# Designing a minibinder against a winged-helix transcriptional regulator

The target is a two-component transcriptional regulator of the winged-helix family, from Actinomycetes.

Target sequence: MRSLCRRTGGGAPVVLRCGDVELDGTRRQASRGGVLLTLTPKEFLVLERLMTTPGTPVSRQELIEHAWDEMADPASNVLDVVVAQLRRKLREPRVIHTVRGTGYVISG

Starting binder sequence: SNEDLIKTFALYFFFNLLAEKGIKASDFDDDGLFDKAEELSLEVFKKLAKEESYKIGIKIAANDFLKQFSKEDIPNPKEFLDEVYKIIEQ

Computed backbone of the complex, before any changes:
């Protein structure tokens, strides 16, 4: 019963955490294990949506709509290559996983 | 960077080739298989780039790839295209 998107009553926090991955929506910065990640805007937006619901798969359509708000083609391969780049930047252990027929999930 | 961007494009091109055969990127539900596809994609891209019959398709794919990204995602799109064209001409 724990909300990962809200911890205090002073207004909604814009910092998301999943395991050792941290994402600051206001500064548009992400880190893993305290080490800052250099993400492109598309990489950041995909990571952000995944971290909003850790442990819960996010559909390809929803990820595309979040990061490519002018284009929503769930058959497009562009999401998958952005995820590949995210995986390389996040390093090991792997935290973003493929969910066949659905999309992707982040778990820490 | 240019190396990372070329690797990302090679994977994009590789998935486009698979799509022509009815294979979707989402069919790779094993992270190990996804990693293997990523490793093979660069090698396949470089081999096919030497084949005359693939050069126009690679150029088209490179321009389509760029259309998916803003200037903030890929600040130097001409540098990317120049690198792709260099690989084709080798």
């Amino acid at each position: 019963m724990r909300s990962l998107c809200r911890r205090t009553g002073g207004g909604a926090p814009v910092v998301l955490r999943c395991g050792d991955v941290e994402l600051d929506g206001t500064r548009r910065q992400a880190s893993r294990g305290g080490v800052l990640l250099t993400l492109t805007p598309k990489e950041f937006l995909v990571l952000e949506r995944l971290m909003t619901t850790p442990g819960t798969p996010v559909s390809r359509q929803e990820l595309i709509e979040h990061a490519w708000d002018e284009m929503a083609d769930p058959a497009s391969n562009v999401l998958d290559v952005v995820v590949a780049q995210l995986r390389r930047k996040l390093r090991e252990p792997r935290v973003i996983h493929t969910v066949r027929g659905t999309g992707y999930v982040i778990s820490g | 960077s240019n190396e990372d961007l070329i690797k990302t494009f090679a994977l994009y091109f590789f998935f486009n080739l698979l799509a022509e055969k009815g294979i979707k990127a989402s069919d790779f539900d094993d992270d190990g298989l996804f990693d293997k596809a990523e490793e093979l994609s660069l090698e396949v891209f470089k081999k096919l780039a030497k084949e005359e019959s693939y050069k126009i398709g690679i150029k088209i794919a490179a321009n389509d790839f760029l259309k998916q990204f803003s200037k903030e995602d890929i600040p130097n799109p001409k540098e990317f295209l120049d690198e792709v064209y260099k690989i084709i001409e080798q």

The structures and binding effects here are model predictions, so experiments might show something different.

## The binder loop near target Lys42

Design 1. Binder Asp73 rests against target Pro41 and Lys42, forming a salt bridge with the lysine and a hydrogen bond to its backbone. What does Asp73→Phe do?

Result: The mutation is predicted to destabilize the complex, so the starting binder remains the reference, the best design so far. Phe73 finds no lasting contact, probably because its ring can replace neither polar interaction.

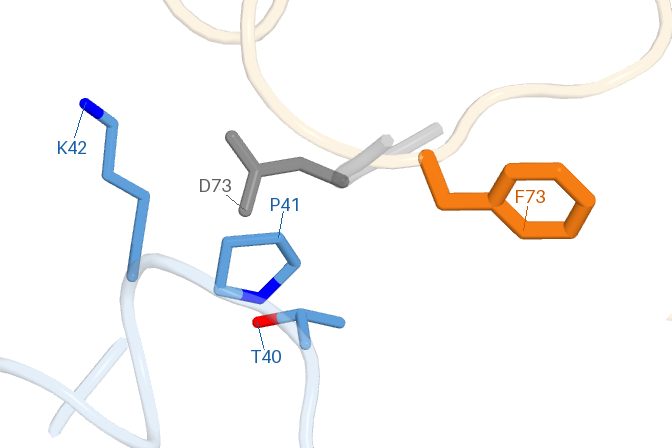
Asp73→Phe, with the old side chain in gray, the new one in orange, and target Thr40, Pro41 and Lys42 in blue. The close-ups each come from a single predicted structure, whose polar contacts are dashed; only those that persist from model to model count as bonds in the text.

Design 2. Binder Phe69 lies against target Lys42, Val78 and Val82. How does Phe69→Tyr fare?

Result: A less stable complex is predicted. Tyr69 keeps both valines but loses Lys42, suggesting that a hydroxyl suits this largely nonpolar patch poorly.

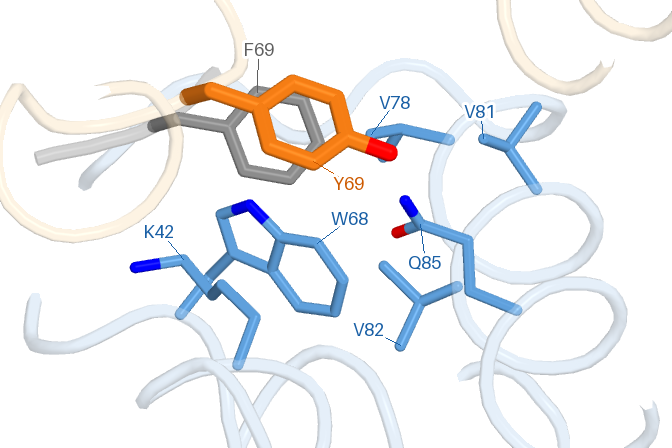
Phe69→Tyr among target residues including Lys42, Val78 and Val82.

## The binder's acidic contacts

Design 3. Glu38, on binder helix 2, forms a salt bridge with target Arg88. What follows from Glu38→Asp?

Result: This is predicted to stabilize the complex, and it becomes the reference. The bridge persists, and binder Phe34 gains contact with target Arg87. The shorter acid may hold the same charge pair with less loss of flexibility.

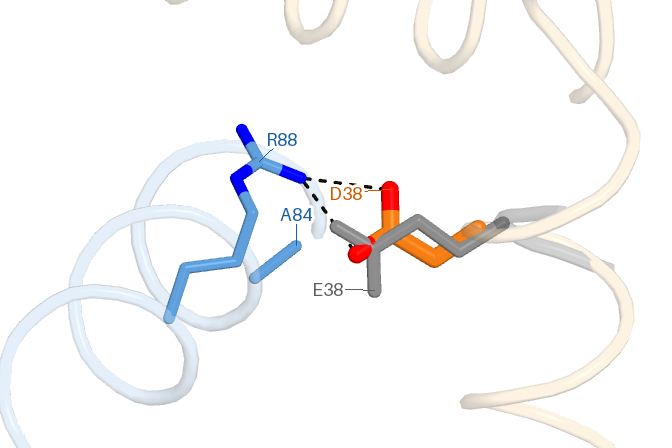
Glu38→Asp beside target Ala84 and Arg88.

Design 4. Binder Asp31 pairs with target Arg87 and Arg94 and hydrogen-bonds to His97 and Thr98, while binder Asp38 pairs with target Arg88. What about Asp31→His/Asp38→Pro?

Result: The pair is predicted to destabilize the complex greatly. His31 touches only Arg94, and Pro38 meets Arg88 without a salt bridge. Lost charges and a proline-strained helix could both contribute.

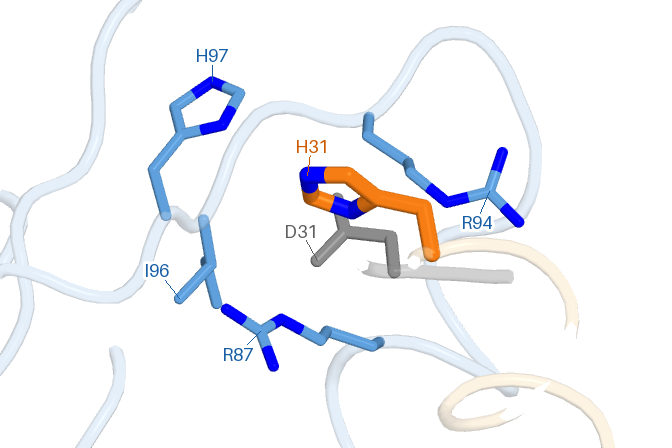
Asp31→His near target Arg87, Arg94 and His97, with the old binder overlaid on the new pose.

Design 5. Binder Asp73 holds target Lys42 by both side chain and backbone. How does Asp73→Gln compare?

Result: Strong destabilization is predicted. Gln73 hydrogen-bonds to target Thr40 and still touches Lys42, but both polar links to the lysine disappear. Polarity alone seems a poor substitute for the charge.

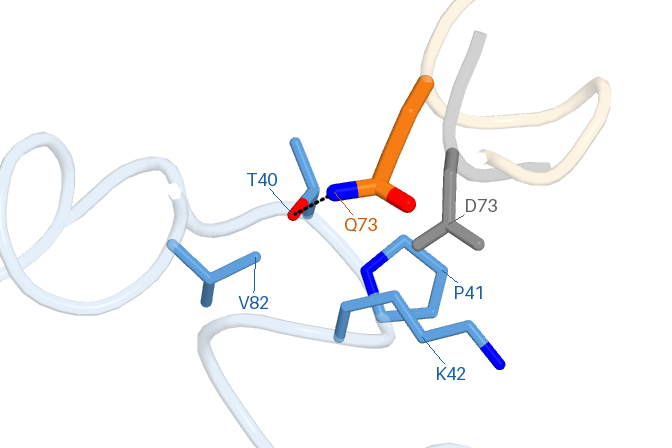
Asp73→Gln beside target Thr40, Pro41 and Lys42.

## The binder loop near target Arg100

Design 6. Binder Ser26 only grazes target Arg60, Arg100 and Gly101. What does Ser26→Tyr do?

Result: Predicted stability is essentially unchanged, and the reference keeps serine. Tyr26 settles against Arg60 and Gly101, but the added contact apparently brings little net benefit.

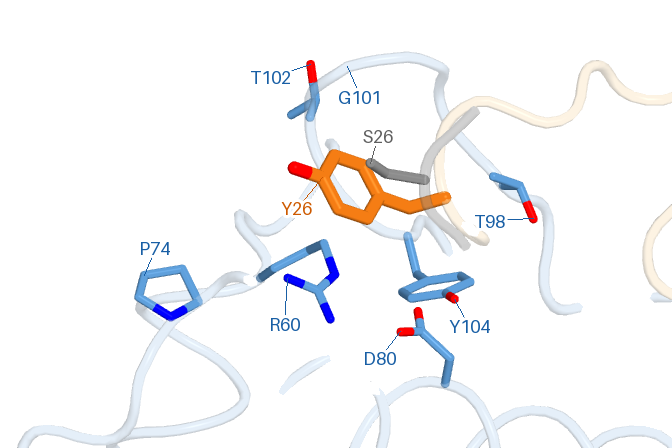
Ser26→Tyr with nearby target residues including Arg60 and Gly101.

Design 7. Binder Asp29 leans on target Arg100. What is the effect of Asp29→Ile?

Result: The mutation is predicted to stabilize the complex and is carried forward. Ile29 only brushes target Thr98 and Arg100. Elsewhere, binder Lys7 and Asp38 gain packing against target Arg88, while binder Asp31 adds a backbone hydrogen bond to target Arg87 and loses its bridge to Arg94. The benefit may be indirect, since the isoleucine's own contacts do not explain it.

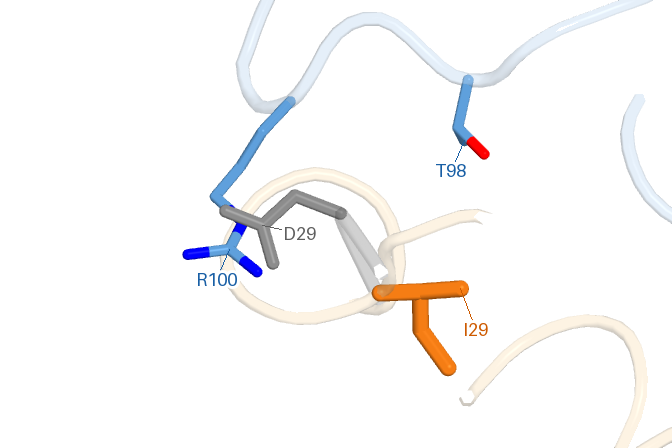
Asp29→Ile near target Thr98 and Arg100.

## The binder helices and neighboring loop contacts

Design 8. Phe34, on binder helix 2, nestles among target Asp80, Val83, Ala84, Arg87, Thr98 and Tyr104. What happens with Phe34→His?

Result: The complex is predicted to be far less stable. His34 hydrogen-bonds to Arg87 and the Asp80 backbone but no longer reaches Thr98 or Tyr104. The new bonds probably cannot repay the loss of a larger, hydrophobic ring.

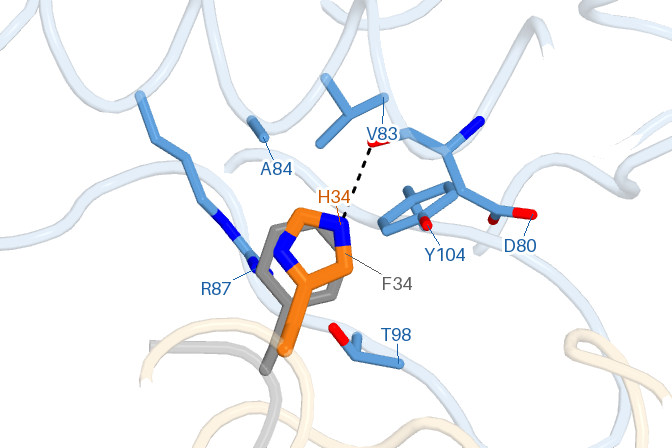
Phe34→His among target Asp80, Val83, Ala84, Arg87, Thr98 and Tyr104.

Design 9. Binder Asp31 engages target Arg87, His97 and Thr98, and binder Asp73 engages target Pro41 and Lys42. How does Asp31→Glu/Asp73→His fare?

Result: Together they are predicted to destabilize the complex severely. Glu31 bridges target Arg87 and Arg94 but loses Thr98, while His73 trades its polar links to Lys42 for a hydrogen bond to target Thr40. Either mutation could be responsible.

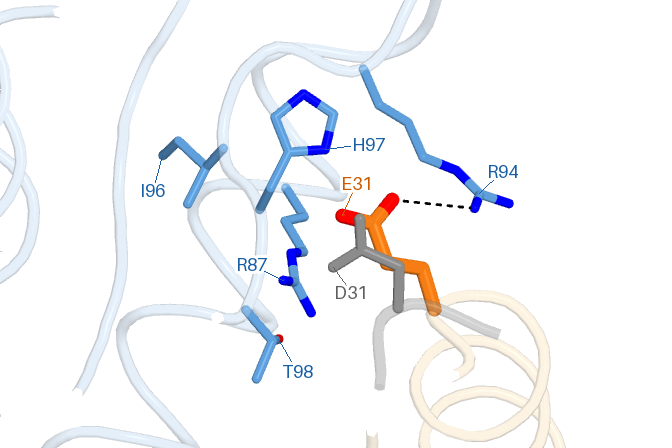
Asp31→Glu beside target Arg87, Arg94, His97 and Thr98.

Design 10. Binder Tyr12 covers target Asn77, Val78 and Val81, and binder Phe69 meets target Lys42, Val78 and Val82. What does Tyr12→Lys/Phe69→Lys do?

Result: A large loss of stability is predicted. Lys12 retains only Val81, and Lys69 has no steady partner. Charged side chains likely cover these valines poorly, though the two effects cannot be separated.

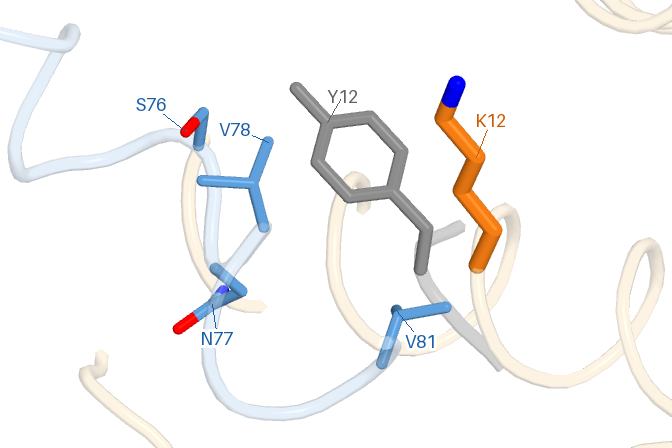
Tyr12→Lys near target Asn77, Val78 and Val81.

Design 11. Binder Asp38 packs against target Arg88 and pairs with its charge. What does Asp38→Glu do in the current reference?

Result: Restoring glutamate is predicted to destabilize the complex. Glu38 keeps the bridge and touches target Ala84, but neither it nor binder Lys7 packs against Arg88. As in design 3, the shorter acid appears to fit better.

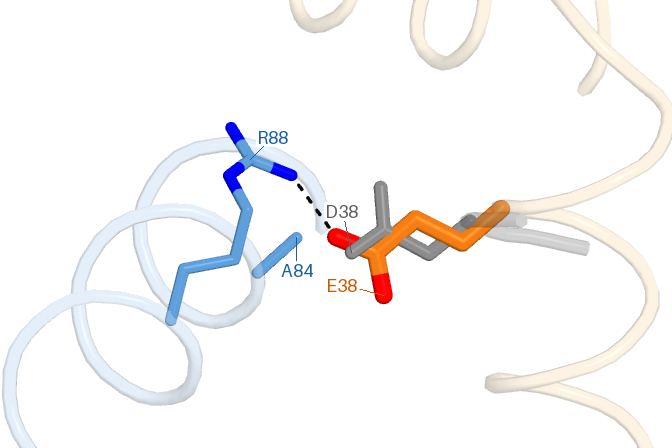
Asp38→Glu beside target Ala84 and Arg88.

Design 12. Thr8, on binder helix 1, touches target Val81 and hydrogen-bonds to target Gln85 and Arg88, the partner of binder Asp38. What about Thr8→Tyr/Asp38→Glu?

Result: The prediction is a destabilized complex. Tyr8 lies against Val81 and Gln85 without either hydrogen bond, and Glu38 keeps the salt bridge. Since Glu38 alone is unfavorable, the tyrosine's share is unclear.

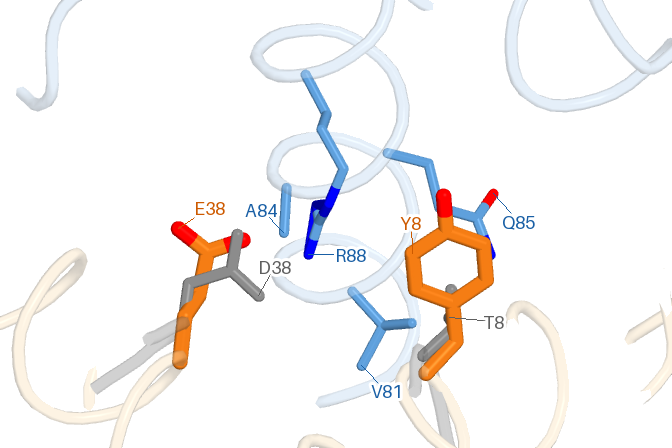
Thr8→Tyr/Asp38→Glu with target Val81, Ala84, Gln85 and Arg88.

## The edge at target Pro41

Design 13. Binder Glu72 and Asp73 both touch target Pro41, and Asp73 also holds target Lys42. What follows from Glu72→Leu/Asp73→Ser?

Result: This design is predicted to destabilize the complex sharply. Leu72 keeps Pro41, but Ser73 hardly reaches the target. Losing the Lys42 links is a plausible cause, consistent with the other replacements of Asp73, though it is not isolated here.

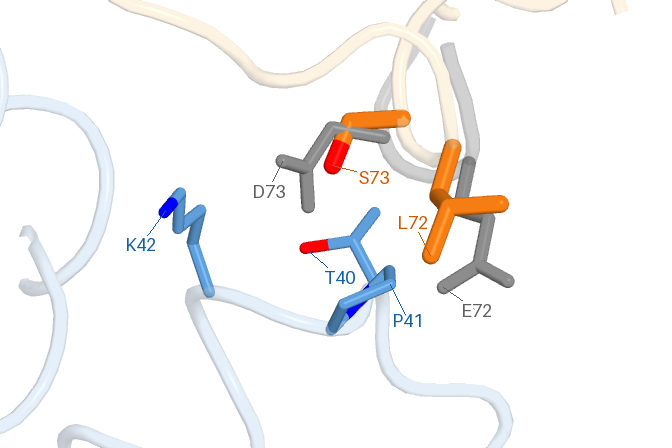
Glu72→Leu/Asp73→Ser beside target Thr40, Pro41 and Lys42.

Design 14. Binder Glu72 contacts only target Pro41. What does the charge reversal Glu72→Lys do?

Result: Predicted stability stays about level, and the reference stands. Lys72 still rests on Pro41, a contact that seems indifferent to charge.

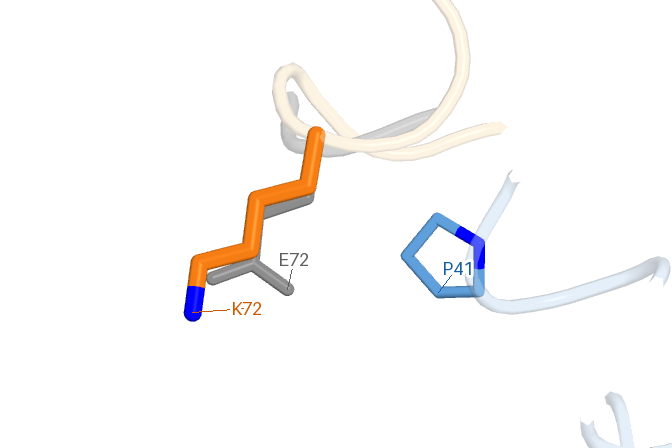
Glu72→Lys next to target Pro41.

## Around target Arg60, Arg88 and Arg100

Design 15. Lys7, on binder helix 1, lies against the like-charged target Arg88. Binder Ser26 now touches target Arg60 and shares a backbone hydrogen bond with target Gly101. How does Lys7→Arg/Ser26→Tyr fare?

Result: The pair is predicted to stabilize the complex, and both mutations enter the reference. Each residue keeps its predecessor's partners, so the contacts leave the gain unexplained. Tyr26 was neutral in an earlier reference, which hints at Arg7, but Arg7 is untested alone.

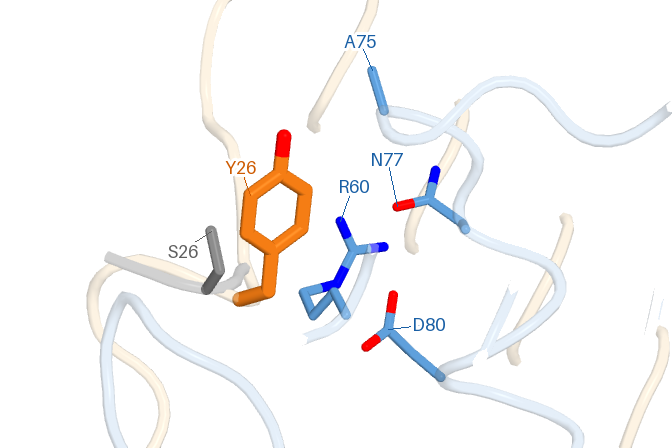
Ser26→Tyr with target Arg60, Ala75, Asn77 and Asp80.

Design 16. The backbone of binder Ile29 now hydrogen-bonds to target Thr98. What happens with Ile29→Lys?

Result: Lysine is predicted to destabilize the complex, so isoleucine stays. Lys29 loses that bond and only skims target Arg100, while binder Phe34 loses target Val83 and Thr98. A positive charge near the arginine may unsettle the loop.

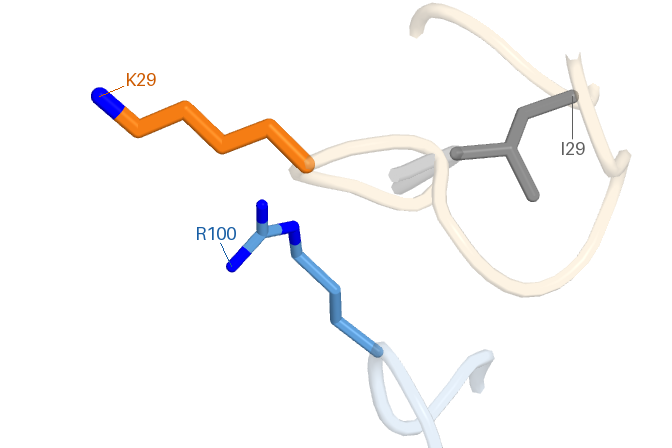
Ile29→Lys near target Arg100, with the old binder overlaid on the new pose.

## The whole interface

Design 15 is the best overall. It carries Lys7→Arg/Ser26→Tyr/Asp29→Ile/Glu38→Asp and is predicted to form a much more stable complex than the starting binder, with a confidently modelled interface.

Final binder sequence: SNEDLIRTFALYFFFNLLAEKGIKAYDFIDDGLFDKADELSLEVFKKLAKEESYKIGIKIAANDFLKQFSKEDIPNPKEFLDEVYKIIEQ

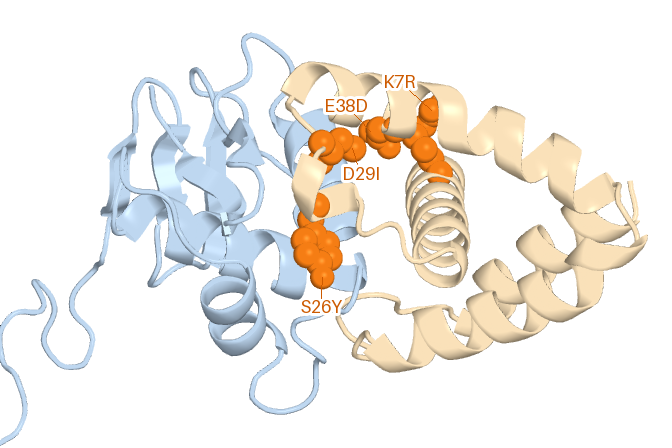
The final complex, with the target in pale blue, the binder in pale orange, and side chains that differ from the start as orange spheres.

The predictions favor a binder with aromatic rings on the target's nonpolar surface and short acids facing its positive charges. Binder Phe34 suits the patch around target Val83 and Ala84, and binder Phe69 suits target Val78 and Val82. Aspartate is preferred at binder position 73, facing target Lys42, and at 38, facing target Arg88. Binder Asp31, Tyr12 and Thr8 also look worth keeping, although they were changed only alongside other residues.

At the binder's margins, the predictions favor isoleucine over aspartate or lysine at 29, favor Arg7 together with Tyr26, and accept either charge at 72. They argue against making either phenylalanine more polar, lengthening Asp38 or replacing Asp73, even when the substitute gains a hydrogen bond of its own.